Interviewer: A tryptophan sits on a helix at the heart of this site, close to a pair of arginines. The target is a LysR family transcriptional regulator from Alphaproteobacteria, and the binder is an antibody Fv.

The target sequence is: MTDTPQPSLKPILRIHFSGQDRLGRGKMELLEHIRETGSISAAGRAMDMSYRRAWLLISELNHMFREPAVESQRGGQKGGGAALTPFGEELLRRFRGMETTLRAAIADDLDWLEANRSTDDASAEKP

The starting binder is: VH: EVQLVESGGGLVQPGRSLRLSCTASGFTFSESDMDWVRQAPGKGLEWVAEIDSGGDTYHTEYAESVKGRFTISRDDSKSIVYLQMNSLRTEDTALYYCTRAEYDMIGAEHAYIMDVWGKGTTVTVSS VL: DIQMTQSPSSVSASVGDRVTITCRASQSIYDYLNWYQQKPGKAPKLLIYKASNLQSGVPSRFSGSGSGTDFTLTISSLQPEDFASYFCQQYYGLPLTFGGGTKVEME

Here is the predicted structure of the unmutated complex.
Amino acid sequence: MTDTPQPSLKPILRIHFSGQDRLGRGKMELLEHIRETGSISAAGRAMDMSYRRAWLLISELNHMFREPAVESQRGGQKGGGAALTPFGEELLRRFRGMETTLRAAIADDLDWLEANRSTDDASAEKP
Amino acid sequence: EVQLVESGGGLVQPGRSLRLSCTASGFTFSESDMDWVRQAPGKGLEWVAEIDSGGDTYHTEYAESVKGRFTISRDDSKSIVYLQMNSLRTEDTALYYCTRAEYDMIGAEHAYIMDVWGKGTTVTVSS
Amino acid sequence: DIQMTQSPSSVSASVGDRVTITCRASQSIYDYLNWYQQKPGKAPKLLIYKASNLQSGVPSRFSGSGSGTDFTLTISSLQPEDFASYFCQQYYGLPLTFGGGTKVEME
């Protein structure tokens, strides 16, 4: 069939809950970095964000659902033993699953969009 | 003994610049986030800026009223946090406090405090 | 921005009185609220953190309550050293914001 290069197009999934709550790539990446590093501070730096911003994103996430997604140790120290809860692990798994399903479902539309891109030299596809 | 000592305040004309310094002692400065908070004469408290700690790159946050004009920075080798104030306006007239920020996350409980304050340094901006 | 509306702006009271100060947020901040005391010419001092937790070294006559948008600081029996200004501060969102303050003064 087609062996065209993978399109540079990057669909973004964001779920808007009632009110102001949002779930998207930023929170999911932060969860992945926390799982890898065990530290909110290190996870924030991996995403080039302040500890304040990372801390606030986790606070929002921990209030969005009946169970918290991230837990940390007491002590007032930055980056102290943070880990995903079982709920946080499941949330991350499900969100990444939704992204995979979405991309598969619209793959032909993404190919059509890429095929109809302008031929000028603009580097609009750069991340 | 934990101490924060601000300096560099003074009387300046609008449009001029001033740099505040805050010298810290009695704690591990390189592991602490630091904030500037100001208080106009007879008025309440206004948060100005925050700088995080501990990384190759420091991240900063600013109040909208000072964004683009003020720059917070730090020198961990000297235990000093700075506030560079450019394009000063009469509404920047205030007593400027340096504070140590402490974040805590125990389980899913989030806490933040400003637990150490300096005595402040006065900035007066007038024609 | 999250606005913090503090009331009353001042209160006259006598030693032994019960004093109640309120703080209202323009949106829910859960319990992400601190109370500070400030005496003339001095820096603020933390009294209550996370809405209801008493900071170490603060007398037990101080207490905090509330969550969501409505918060209260209570001094159960006013002492001479409690005549001061009191500020609430939210840390749920940026910018960090403070209430306008309440001056507690001798009647």
């Amino acid at each position: 069939m087609t062996d065209t290069p993978q399109p540079s197009l990057k669909p973004i999934l964001r779920i808007h809950f009632s009110g102001q709550d949002r779930l998207g790539r930023g929170k999911m990446e932060l969860l992945e970095h926390i799982r890898e590093t065990g530290s909110i501070s290190a996870a924030g730096r991996a995403m080039d964000m302040s500890y304040r911003r990372a801390w606030l994103l986790i606070s929002e996430l921990n209030h969005m659902f009946r169970e918290p997604a991230v837990e940390s140790q007491r002590g007032g120290q930055k980056g102290g033993g943070a880990a995903l809860t079982p709920f946080g692990e499941e949330l991350l798994r499900r969100f990444r699953g939704m992204e995979t399903t979405l991309r598969a479902a619209i793959a032909d539309d993404l190919d059509w969009l890429e095929a109809n891109r302008s031929t000028d030299d603009a580097s609009a596809e750069k991340p | 003994e934990v101490q924060l000592v601000e300096s560099g305040g003074g009387l300046v004309q609008p449009g001029r610049s001033l740099r505040l310094s805050c010298t810290a002692s009695g704690f591990t400065f390189s592991e602490s986030d630091m904030d500037w908070v100001r208080q106009a004469p007879g008025k309440g408290l206004e948060w100005v800026a925050e700088i995080d700690s501990g990384g190759d790159t420091y991240h900063t946050e600013y109040a909208e009223s000072v964004k683009g004009r003020f720059t917070i920075s730090r020198d961990d080798s000297k235990s000093i946090v700075y506030l560079q104030m450019n394009s000063l306006r009469t509404e920047d007239t205030a007593l400027y406090y340096c504070t140590r920020a402490e974040y805590d996350m125990i389980g899913a409980e989030h806490a933040y405090i400003m637990d150490v304050w300096g005595k402040g340094t006065t900035v007066t901006v007038s024609s | 921005d999250i606005q913090m509306t503090q009331s009353p702006s001042s209160v006259s009271a006598s030693v032994g009185d019960r004093v109640t100060i309120t703080c209202r947020a323009s949106q829910s901040i859960y319990d992400y609220l601190n109370w500070y005391q400030q005496k003339p010419g001095k820096a603020p001092k933390l009294l209550i953190y996370k809405a209801s937790n008493l900071q170490s070294g603060v007398p037990s006559r101080f207490s905090g309550s509330g969550s969501g948008t409505d918060f209260t600081l209570t001094i159960s029996s006013l002492q001479p050293e409690d005549f001061a200004s009191y500020f609430c501060q939210q840390y749920y969102g940026l910018p960090l914001t403070f209430g306008g303050g309440t001056k507690v003064e001798m009647e």

How do they meet?

Designer: The structures are computed, and every binding effect is a model's estimate rather than a measurement. HC and LC mark the binder's heavy and light chains, unmarked residues are the target's, and numbering runs sequentially along each chain. The tryptophan, W55, lies against HC Y103, HC H110, HC Y112 and LC Y91. Nearby, R52 pairs with HC E50, and R53 with HC E61.

Interviewer: Call the best design at each point the parent sequence. Should I prioritize HC T57K/M105F when choosing which binders to make?

Designer: Yes, predicted binding rises. HC T57 has no stable partner, whereas the lysine forms a salt bridge with D48. At HC 105, phenylalanine keeps methionine's packing against I40, V70 and S72 and adds E71. Its backbone hydrogen bond to S72 goes, but HC G107 gains one. Either the charge pair or the ring on that largely nonpolar patch could be responsible. Both swaps carry forward.

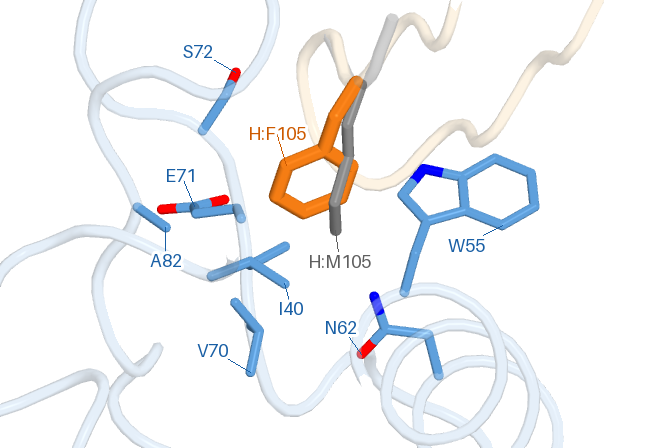
HC M105F, with the old side chain gray, the new one orange, and target residues including I40, V70, E71 and S72 blue. Dashes in these pictures mark polar contacts in a single prediction; some don't hold up in repeat predictions, and the text doesn't count them.

Interviewer: Is the HC A108Y/Y112E mutant worse at binding than the parent sequence?

Designer: Yes, it is predicted to be worse, so it is set aside. Tyrosine at HC 108 stays on P68 and adds a hydrogen bond to E71. Glutamate at HC 112 trades a hydrogen bond to R52 for a salt bridge. However, HC E61 and LC L94 stop packing against R53. A charge beside the W55 ring may also cost more in lost hydration than the bridge repays.

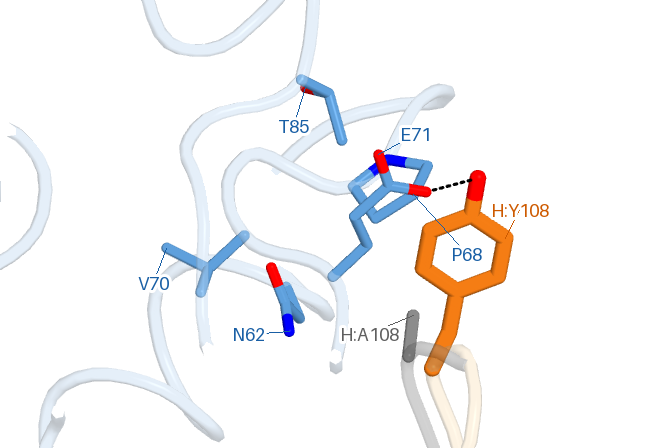
HC A108Y with target residues N62, P68, V70 and E71.

Interviewer: Any binding penalty from HC H110F with LC Y32L?

Designer: None is predicted, and no bonus either. Phenylalanine gives up histidine's hydrogen bonds to W55 and N62 but packs more widely, reaching I40, while the HC A108 backbone bonds to N62. Leucine at LC 32 keeps H63 and loses S59. The gains and losses may cancel, and the parent sequence stays.

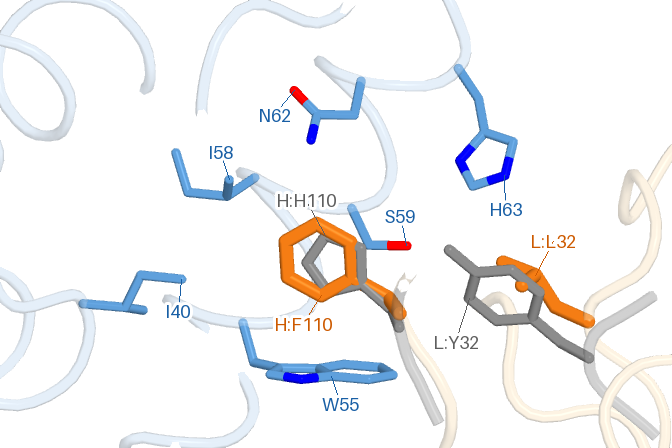
HC H110F and LC Y32L with target residues I40, W55, S59, N62 and H63.

Interviewer: How does HC E50L with LC Y30F alter the way the binder recognises the target?

Designer: Predicted recognition worsens sharply, and neither swap is kept. In the parent sequence, HC E50 bridges to R52 and LC Y30 rests on H63. The mutant cannot be placed reliably, so its contacts are unknown. Leucine offers arginine no polar partner and phenylalanine lacks tyrosine's hydroxyl, so either swap might matter.

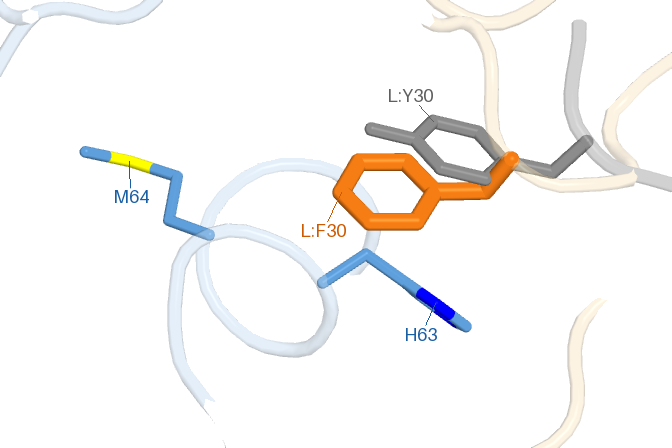
LC Y30F with target residues H63 and M64.

Interviewer: Should I prioritize HC D104Q/Y112M with LC Y32N?

Designer: Yes, binding is expected to rise, and this becomes the parent sequence. Methionine at HC 112 loses the hydrogen bond to R52 but still lies against R52 and W55, and now reaches L56. HC 104 only grazes W55 either way, and LC 32 loosens its hold on S59 and H63. Elsewhere, HC D35 gains a salt bridge with R52, and LC Q27 meets Q20. A flexible, nonpolar side chain may suit W55 and L56 better than tyrosine or glutamate, though no swap is isolated.

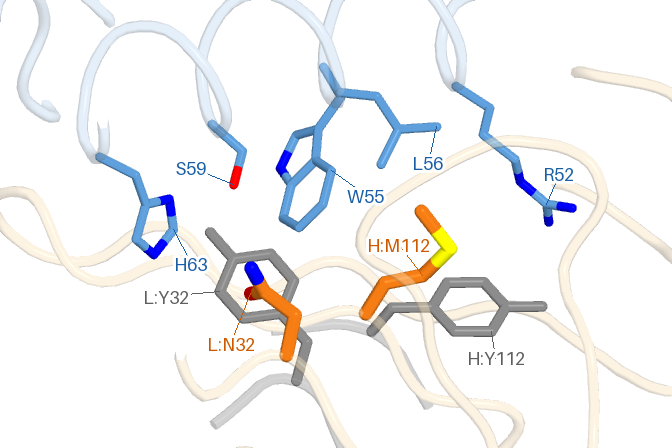
HC Y112M and LC Y32N with target residues R52, W55, L56, S59 and H63.

Interviewer: Does HC I106T/A111I bind worse than that parent sequence?

Designer: No, it is predicted to bind better, and both swaps are kept. Before and after, HC 106 merely brushes S72 and HC 111 brushes W55, so their own contacts don't explain it. HC E61 gains packing against S50, and LC Y92 against H63, which suggests an indirect effect, perhaps through loop shape.

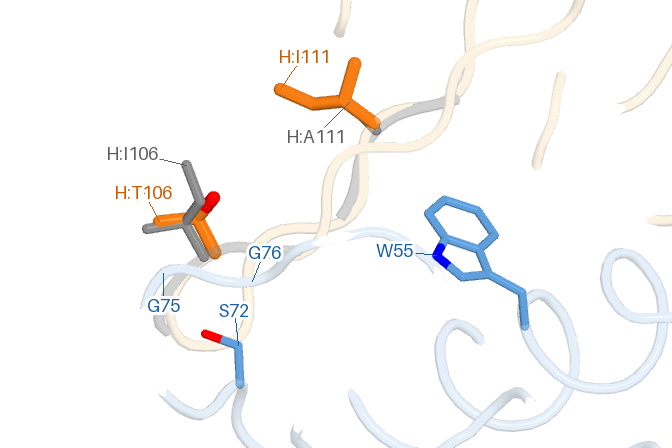
HC I106T/A111I with target residues W55, S72, G75 and G76.

Interviewer: Is there a penalty for HC E50H/A108S?

Designer: None in the predictions, but no gain, so neither is adopted. Histidine stays against R52 and adds a hydrogen bond, suggesting that HC 50 need not be acidic here. Serine sits on P68 as alanine does. New hydrogen bonds reach R45 and S41, perhaps offset by the loss of the HC K57 bridge to D48.

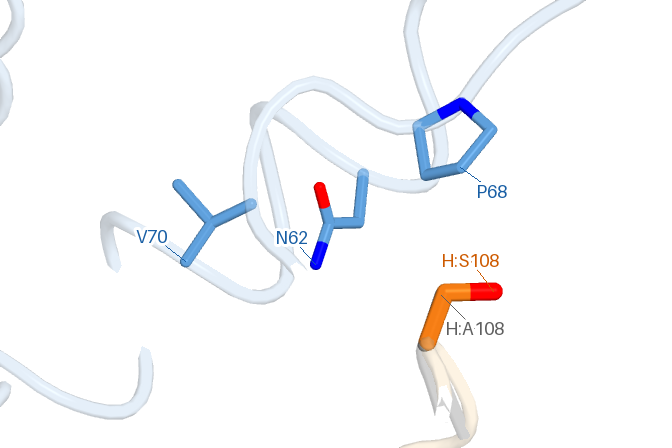
HC A108S with target residues N62, P68 and V70.

Interviewer: What does HC F105S with LC Y92T do to recognition?

Designer: Modelled recognition worsens, and the parent sequence stands. Serine hydrogen-bonds to W55 and, through its backbone, to G76, but abandons the patch around I40 and V70. Threonine at LC 92 loses tyrosine's hydrogen bond to D21 and its packing against E60 and H63. Both small side chains probably leave bare a surface that a ring covers.

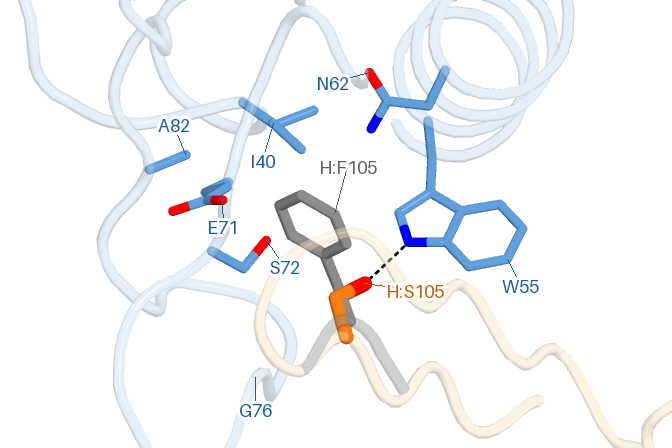
HC F105S with target residues I40, W55, E71, S72 and G76.

Interviewer: Does HC H110F with LC Y92P deserve priority?

Designer: No, deprioritize it; computed binding falls. Phenylalanine again reaches I40 and gives up the hydrogen bond to N62. Proline loses the tyrosine's contacts with D21, E60 and H63, and LC N32 no longer bonds to H63. Since HC H110F also appears in a neutral mutant, suspicion falls on LC Y92P, although the backgrounds differ.

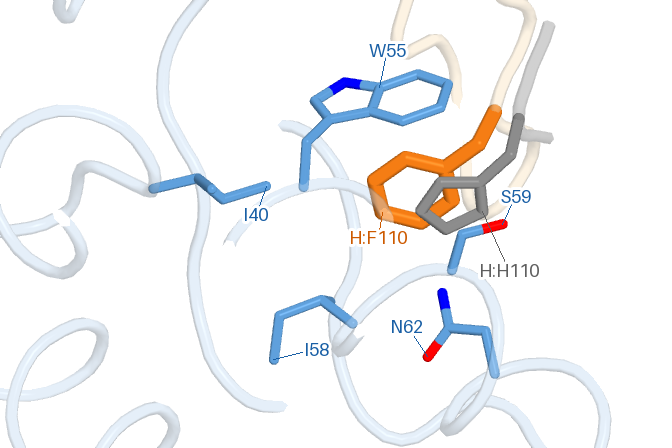
HC H110F with target residues I40, W55, I58, S59 and N62.

Interviewer: Is HC E31Y with LC Y30V/L96Y a worse binder than the parent sequence?

Designer: Yes, far worse by prediction, so it is dropped. Valine at LC 30 keeps H63 but loses the hydrogen bond to D21. HC Y31 gains a backbone bond to K78, and LC 96 shifts from skimming R52 to skimming L56. R52 switches its salt bridge from HC D35 to HC E50, and hydrogen bonds to Y51 and D48 disappear. That wider rearrangement may be the cost, but no single swap can be blamed.

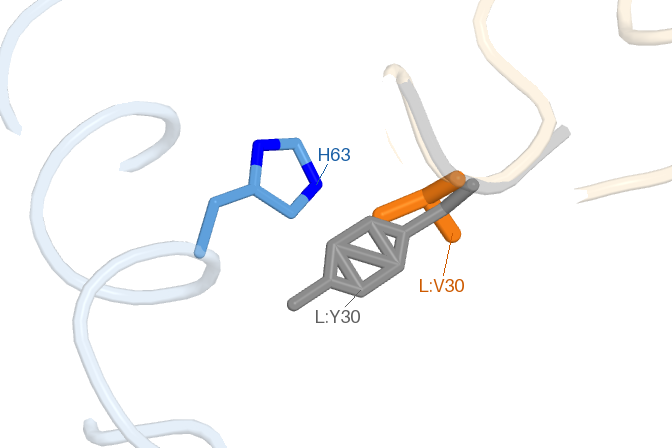
LC Y30V with target residue H63, the old binder overlaid on the new pose.

Interviewer: Any binding penalty from HC E50D/Y103N?

Designer: Yes, a predicted penalty, so the parent sequence stays. Aspartate adds a salt bridge to R52. Asparagine still meets Y51 and W55 but loses both the packing and the hydrogen bond that tyrosine gives R52. It is probably too short to span that stretch of helix.

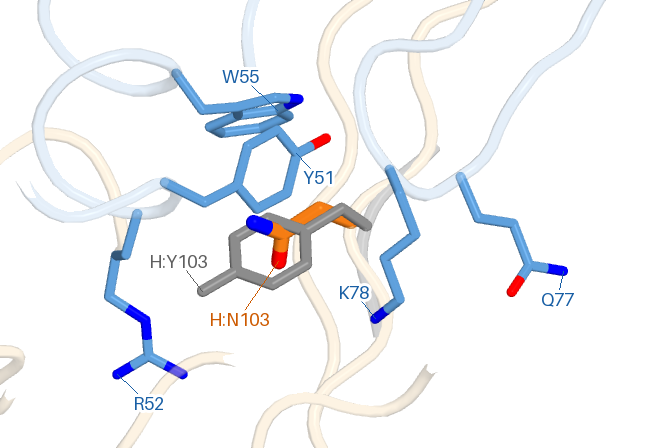
HC Y103N with target residues Y51, R52 and W55.

Interviewer: How does HC E50D alter recognition when paired with LC L94Y?

Designer: Predicted recognition is essentially unchanged, and the pair is not carried forward. Aspartate again bridges to R52, and tyrosine covers R52, R53 and L56 just as leucine does. HC E50D therefore seems tolerable, which points toward HC Y103N as the previous mutant's liability without proving it.

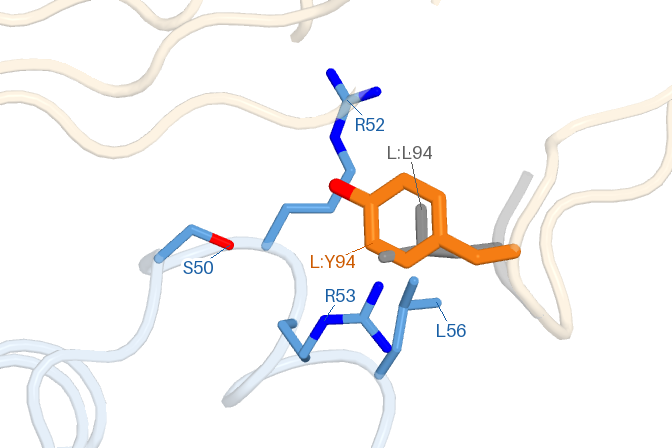
LC L94Y with target residues S50, R52, R53 and L56.

Interviewer: Should I move HC T106R with LC G93A up the queue?

Designer: There is no particular reason to; expected binding is about the same. Old or new, HC 106 hardly reaches S72, and LC 93 hardly reaches L56. Both seem peripheral, and the parent sequence is retained.

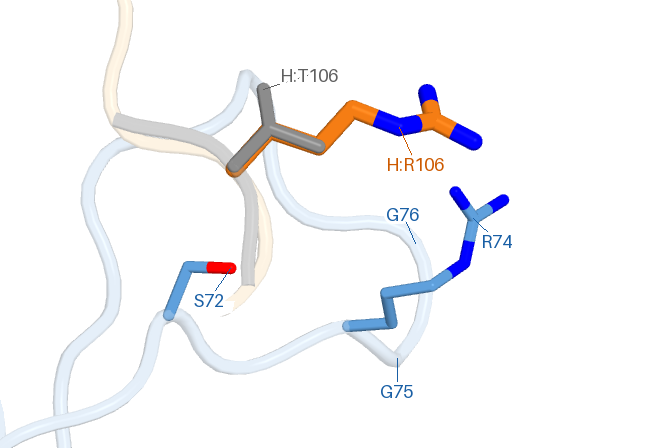
HC T106R with target residues S72, R74, G75 and G76.

Interviewer: Is HC S32T/D35N worse at binding than the parent sequence?

Designer: Yes, it is predicted to be much worse and is left behind. Threonine loses only a glancing contact with K78, while asparagine loses the salt bridge to R52. HC E50 picks up that bridge, but hydrogen bonds to Y51 and S50 vanish. Asparagine is nearly aspartate's shape, so the missing charge is a plausible cause, though the swaps come together.

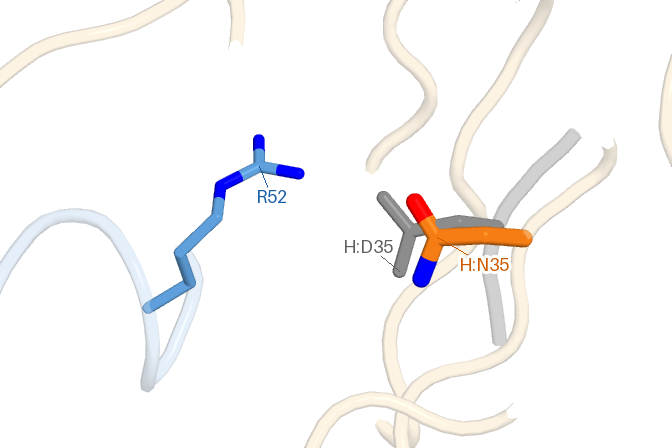
HC D35N with target residue R52.

Interviewer: Which design comes out best overall?

Designer: The one carrying HC T57K/D104Q/M105F/I106T/A111I/Y112M and LC Y32N. It is predicted to bind far better than the start, with a confidently modelled interface.

Its sequence is: VH: EVQLVESGGGLVQPGRSLRLSCTASGFTFSESDMDWVRQAPGKGLEWVAEIDSGGDKYHTEYAESVKGRFTISRDDSKSIVYLQMNSLRTEDTALYYCTRAEYQFTGAEHIMIMDVWGKGTTVTVSS VL: DIQMTQSPSSVSASVGDRVTITCRASQSIYDNLNWYQQKPGKAPKLLIYKASNLQSGVPSRFSGSGSGTDFTLTISSLQPEDFASYFCQQYYGLPLTFGGGTKVEME

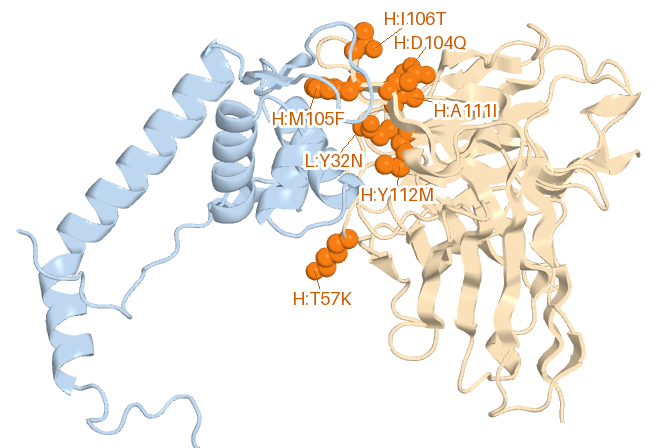
The whole final complex, with the target pale blue, the binder pale orange, and side chains that differ from the start as orange spheres.

Interviewer: So what does this target want from a binder?

Designer: The predictions favor surrounding R52 and W55 with an acid at HC 35, tyrosine at HC 103 and nonpolar methionine at HC 112. They favor an aromatic ring at HC 105 against I40 and V70, and tyrosines at LC 30 and LC 92 that rest on H63 and bond to D21. Charge pairs complete the interface: HC K57 with D48, HC D33 with K78, and HC E61 with R53.

Because the swaps come in groups, each preference is an inference. HC 50 appears to accept several polar side chains, and HC 106 and LC 94 have some latitude. The predictions argue against leucine at HC 50, glutamate at HC 112, shrinking the rings at HC 103, HC 105 or LC 92, replacing LC Y30, and neutralizing HC D35.